# A nanobody against a Haloarchaeobius output domain

The surface this nanobody covers spans exposed loops, strand segments and a short helical stretch of a halobacterial output domain-containing protein from Haloarchaeobius. All structures here are modeled, so read every effect on binding as a prediction, not a measurement.

Target: MAVGTSSGRHAHLSAREVETVPADVTALRHVDQLDDEAFDQFRGLVDGDTVNVQPAEEAPFEDGEVIVHTAYYRVTLR

Starting nanobody: EVQLVESGGGLVQAGGSLRLSCVASGITVSDSAMAWYRQPPGNERDWVATIVFGFILYADSVKGRFTVSRDNAKNTLYLQMNSLEPEDTATYYCWDHDRRIWGQGTLVTVSS

Modelled complex:
């Protein structure tokens, strides 16, 4: 019996500060473009938390996306 | 030393237009992550627009009315402001994101 075949895929969000915008970036937003839900998640990511999103397709960030605030923050989905 | 000098502010009637300039020295504008912010009287600075690499981002409140551009020959960042409203009244600041340097600001007053 295939266990977990009916479960939606999770995404674990994390962020780290980067000194420059990487050349391979395909998505970039300013922090003020985030809606309330994305902003709440972003605040946790900046504090070093990992955020779990299910299903992964509902994550309000793209993998490798950079958020421009006082610094650049690169969001990773795993 | 990096310096950013804004100009072009003034008094304008609602519905009018202004173009702000930010002349940079000590950096190359075309290679820099730059932004416009504004500070309404008695309030905190609000983000207006950012230009970085191939991206230009606008705050929702100014989309369709304001346009950011650069003139590499003059090492200048511009903010074209159209359809101005009294709520656009503020001191406008140029910002170099990577060096964390502000300009001195230029005052825009929009009268009804």

Numbering is sequential along each chain, without an antibody scheme. The binder's CDR2 lies along target V21 to H30, and its CDR3 meets target H69 to Y72. Framework Y37 hydrogen-bonds to target H30, while framework W47 rests on target H30, D32 and Q33. Every substitution is in the binder and is made on the baseline, the best design so far.

## 1. F53→A, L57→Y, D98→F

If F53→A, L57→Y and D98→F are tested together, the design should come out far behind the baseline. No reliable complex emerges. Previously, binder F53 touched target V21, binder L57 lay along target L28 to H30, and binder D98 hydrogen-bonded to target Y72. Phenylalanine cannot make that bond, but the three effects are inseparable.

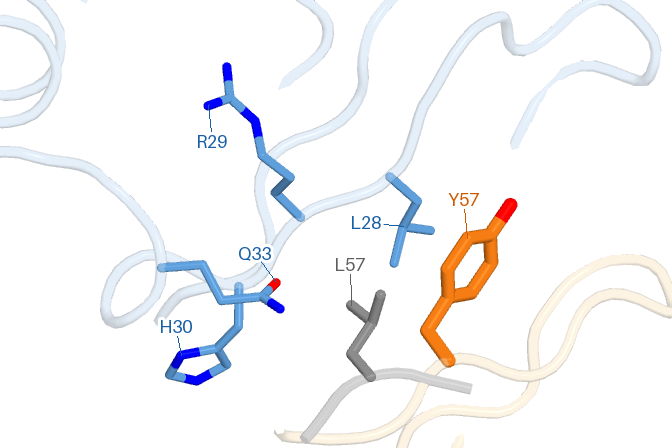
L57→Y near target L28, R29, H30 and Q33, with the old side chain gray, the new one orange and target residues blue. Dashes in these pictures mark polar contacts in a single prediction; only those that persist from model to model count as bonds in the text.

## 2. F53→L, R100→K

Where F53→L and R100→K are made, predicted affinity climbs. In CDR2, leucine keeps the contact with target V21, which binder V52 now also reaches. In CDR3, lysine preserves arginine's hydrogen bond to the target T70 backbone. The smaller leucine may let CDR2 settle closer, though either substitution could be responsible. Both enter the baseline.

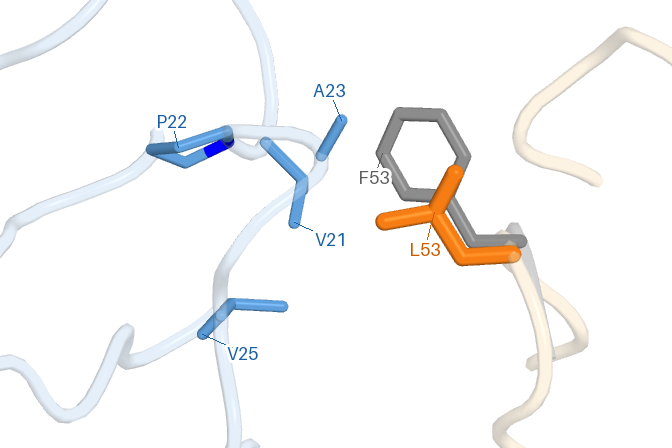
F53→L near target V21, P22, A23 and V25.

## 3. F55→L, L57→F, D98→L

For the F55→L, L57→F, D98→L variant, we'd expect much weaker binding than the baseline's. Its placement on the target is uncertain. The design gives up a ring that covered target V25 to L28, adds bulk beside the target strand and removes a hydrogen-bond partner for target Y72. Any of these could matter.

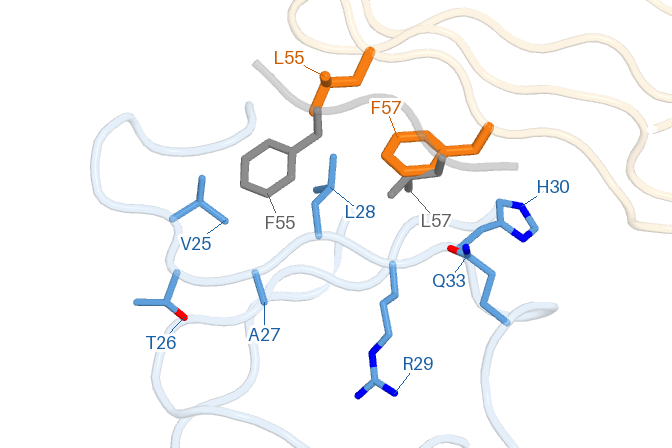
L57→F and F55→L near target V25 to H30 and Q33.

## 4. L53→F, L57→D

The binder with L53→F and L57→D is predicted to underperform the baseline badly, with no dependable binding mode. Phenylalanine at binder 53 was accommodated in the starting design, so suspicion falls on the aspartate. A charge against the hydrophobic target L28 is plausibly costly, even with target R29 nearby.

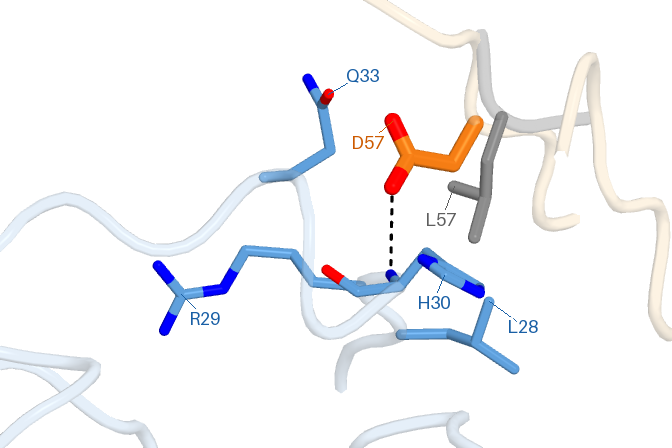
L57→D near target L28, R29, H30 and Q33.

## 5. V52→L, L53→N

If V52→L and L53→N are tested, the design should finish about level with the baseline, which stays. Binder L52 sits against target V21 and L28 as valine did, while binder N53 only grazes target V21 and P22. Close packing from position 53 may be dispensable, or the larger neighbor may compensate.

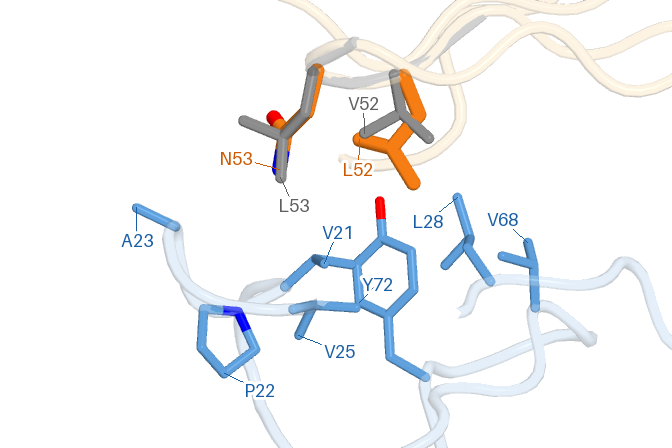
V52→L and L53→N near target V21 to A23, V25, L28, V68 and Y72.

## 6. L53→F, F55→V, D98→E

Where L53→F, F55→V and D98→E are made, predicted affinity drops steeply, and no convincing complex forms. Valine offers much less surface to target V25 to L28. Glutamate keeps the charge but may misplace it for bonding to target Y72. Neither explanation is isolated.

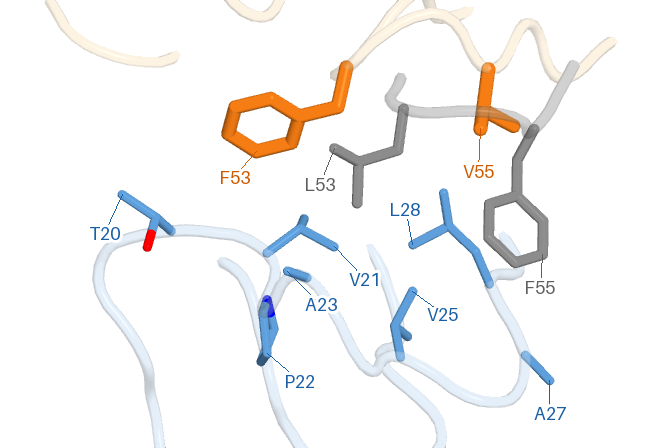
F55→V and L53→F near target T20 to A23, V25, A27 and L28.

## 7. L53→I, H97→Y

For the L53→I, H97→Y variant, we'd expect binding far weaker than the baseline's. Isoleucine still touches target V21. Tyrosine keeps histidine's bond to the target H69 backbone and lies against target V68, T70 and Y72, but no longer hydrogen-bonds to Y72.

Binder D98 also loses target Y72, and binder K100 loses its bond to target T70. New contacts from binder Y37 to the target H69 backbone and binder W95 to target T70 do not make up for this. The larger ring probably displaces CDR3.

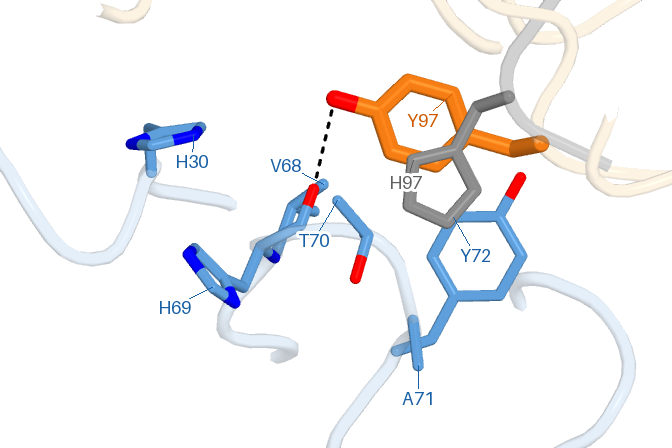
H97→Y near target H30 and V68 to Y72.

## 8. F55→M, L57→Q

The binder with F55→M and L57→Q is expected to fall well short of the baseline. Methionine retains target V25 and L28 but misses T26 and A27. Glutamine hydrogen-bonds to target Q33 and the L28 backbone, yet gives up leucine's packing on target R29 and H30. Binder D98 also stops packing against target Y72. The new bonds may not repay the lost packing and the cost of shedding water.

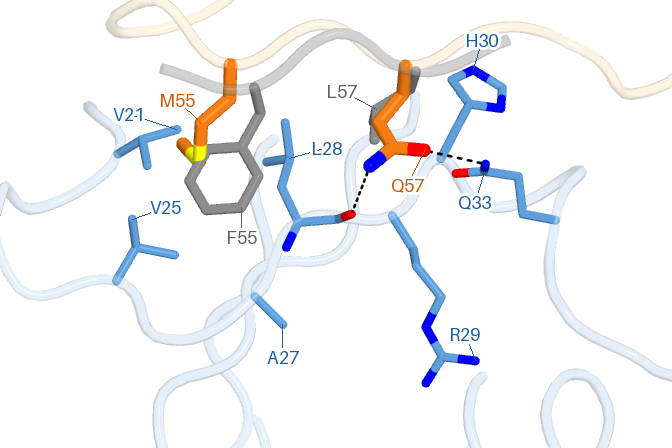
L57→Q and F55→M near target V21, V25, A27 to H30 and Q33.

## 9. A33→F, L57→T, H97→E

If A33→F, L57→T and H97→E are tested, the design should trail the baseline widely. No trustworthy arrangement is found. Binder A33, in CDR1, only brushed target Y72, and a ring may crowd it. Threonine shortens the side chain facing the target strand, while glutamate puts a negative charge beside binder D98.

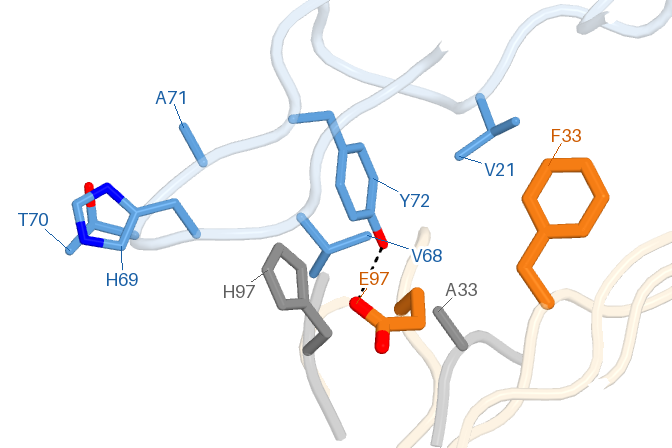
H97→E and A33→F near target V21 and V68 to Y72.

## 10. L57→D, H97→Y

Where L57→D and H97→Y are made, predicted affinity falls sharply, and the binder has no settled position. Both substitutions have already appeared in poor designs. Together they likely disturb both the packing on target L28 and the bonds around target Y72.

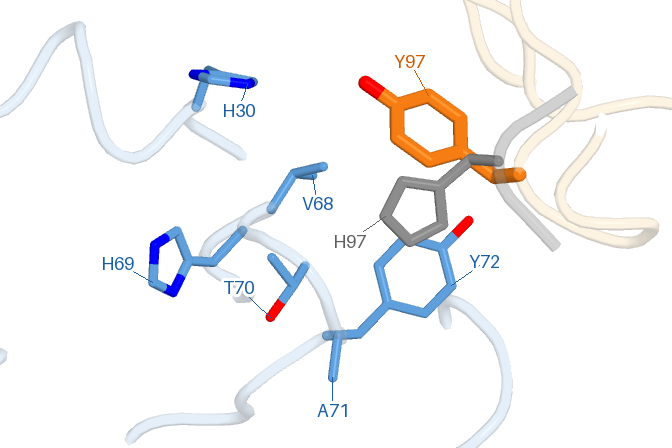
H97→Y near target H30 and V68 to Y72, with the variant laid onto the earlier design's pose.

## 11. A33→L, F55→L

For the A33→L, F55→L variant, we'd expect much weaker binding than the baseline's. It adds bulk near target Y72 and removes the ring over target V25 to L28. Leucine at binder 55 also featured in design 3, but without a credible complex, contacts cannot explain the loss.

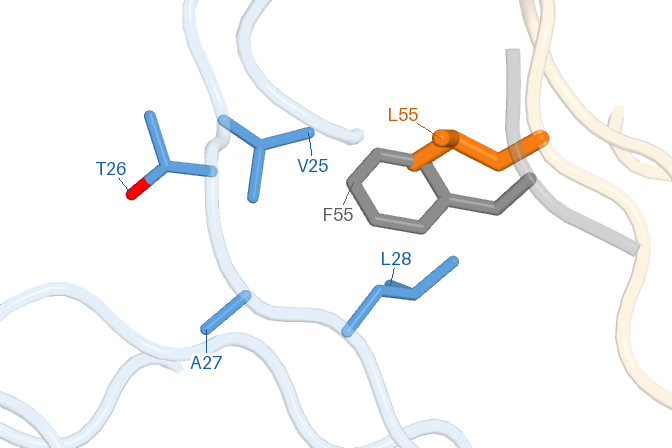
F55→L near target V25 to L28.

## 12. L53→I, F55→I

The binder with L53→I and F55→I is predicted to roughly match the baseline, which is kept. Binder I53 holds target V21, and binder I55 touches only target L28. Binder V52 and D98 stop packing on target L28 and Y72, respectively.

The contacts do not explain why these losses are tolerated. Still, position 55 evidently need not be aromatic, and the tolerance of I53 points to H97→Y as the problem in design 7.

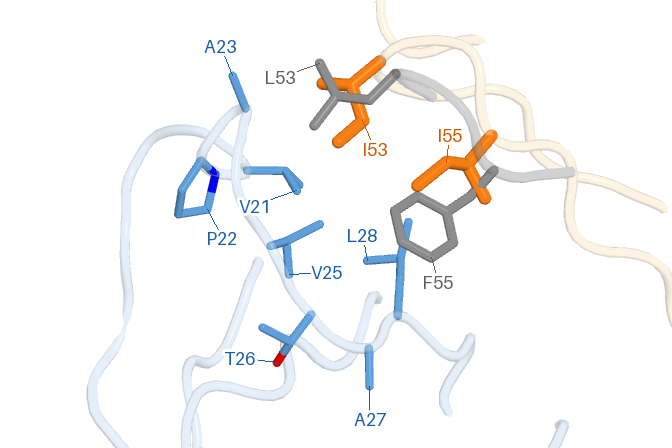
F55→I and L53→I near target V21 to A23 and V25 to L28.

## 13. G54→Q, H97→Q

If G54→Q and H97→Q are tested, the design should come out ahead of the baseline. Binder Q54 skims target V25, where glycine had no lasting contact. Binder Q97 keeps the bond to the target H69 backbone and the packing on target Y72, but loses the Y72 bond and the contact with target A71. These contacts leave the gain unexplained. Both substitutions carry forward.

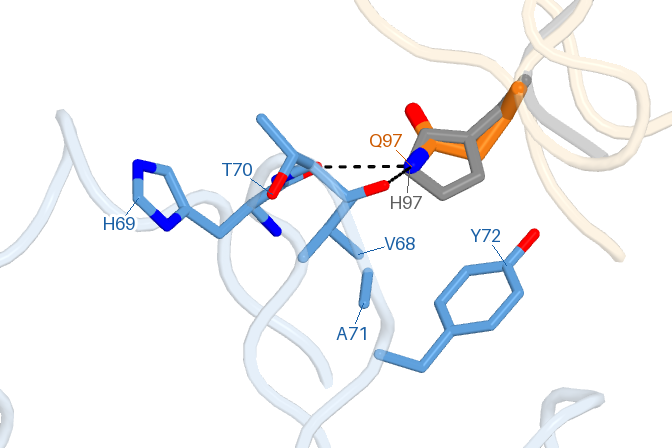
H97→Q near target V68 to Y72.

## 14. A33→L, V52→Y, F55→H

Where A33→L, V52→Y and F55→H are made, predicted affinity rises. Binder L33 now packs against target Y72. Binder Y52 keeps valine's contacts with target V21 and L28 and adds a hydrogen bond to the V21 backbone. Binder H55 covers target V25 and L28, giving up T26 and A27 but bonding to the V25 backbone.

Meanwhile, binder L53 shifts from target V21 to A23, and binder L57 leaves target H30. Polar rings plausibly suit this loop because they cover hydrophobic side chains while satisfying exposed backbone. All three substitutions join the baseline, with no individual credit.

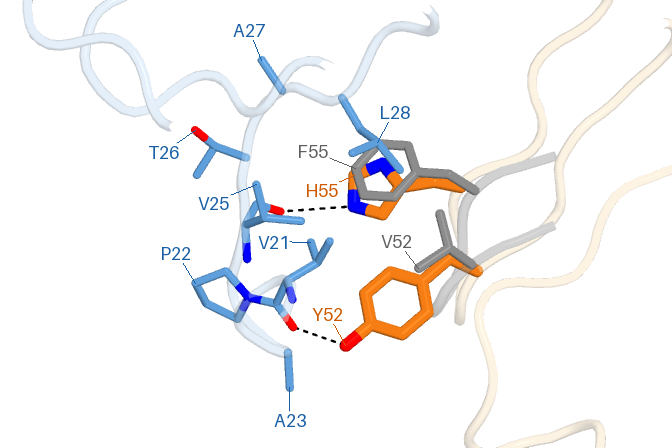
F55→H and V52→Y near target V21 to A23 and V25 to L28.

## 15. Y58→W, Q97→L

For the Y58→W, Q97→L variant, we'd expect binding far weaker than the baseline's, with no well-defined complex. Binder Y58 had only marginal contact with target Q33. Leucine's side chain cannot replace glutamine's hydrogen bonding at the target H69 backbone, a plausible cause, although the bulkier tryptophan may contribute.

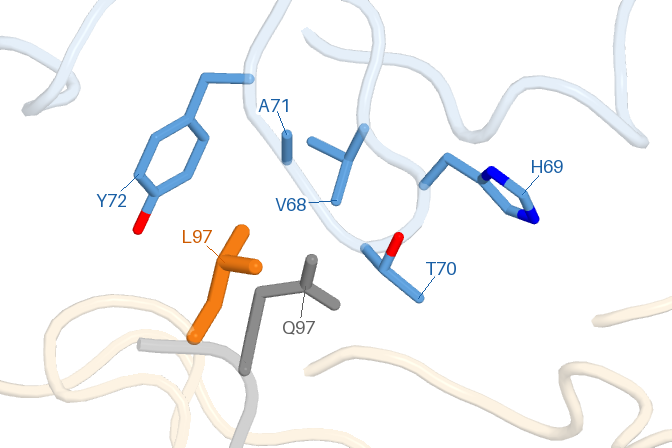
Q97→L near target V68 to Y72.

## 16. S32→A, M34→L, Q97→H

The binder with S32→A, M34→L and Q97→H is expected to about equal the baseline, which stands. Neither CDR1 position has a steady target contact before or after. Histidine keeps the bond to the target H69 backbone, regains the bond to target Y72 and packs on target V68, A71 and Y72. Histidine and glutamine therefore both appear workable here.

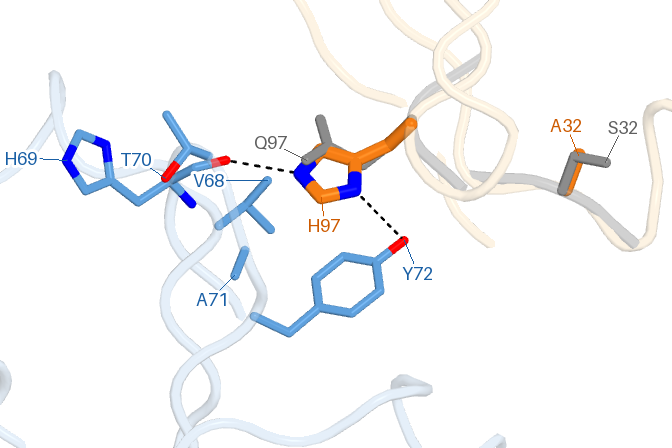
Q97→H and S32→A, with target V68 to Y72 drawn.

## What this target wants

Design 14 is the best overall, with a confidently modeled interface and predicted binding far stronger than the start's. It carries A33→L, V52→Y, F53→L, G54→Q, F55→H, H97→Q and R100→K.

Final sequence: EVQLVESGGGLVQAGGSLRLSCVASGITVSDSLMAWYRQPPGNERDWVATIYLQHILYADSVKGRFTVSRDNAKNTLYLQMNSLEPEDTATYYCWDQDRKIWGQGTLVTVSS

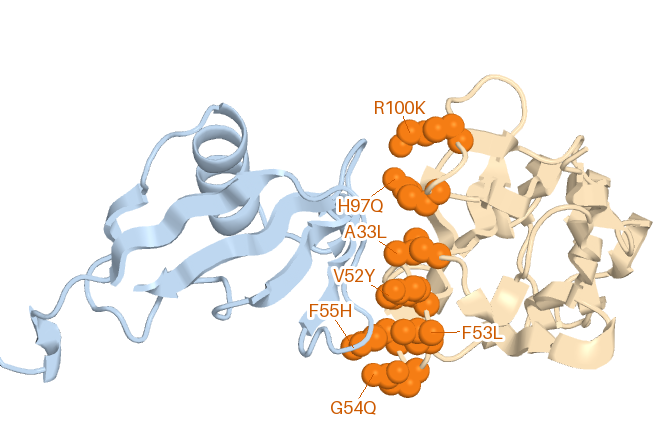
The final complex, with the target pale blue, the binder pale orange and side chains that differ from the start as orange spheres.

Along the target's V21 to L28 stretch, the predictions favor polar rings at binder 52 and 55 that both pack and bond to backbone. Binder 53 tolerates several side chains. Leucine at binder 57 suits target L28 and R29: every design replacing it fares much worse, though none changes it alone.

Around target H69 to Y72, the predictions favor glutamine or histidine at binder 97, aspartate at 98, lysine at 100 and leucine at 33. Framework Y37 and W47, never varied, hold the target H30 region.

The modeled results argue against tyrosine, glutamate or leucine at binder 97, against leucine, valine or methionine at 55, and against replacing D98. Each warning comes from combined substitutions, so none is proven alone.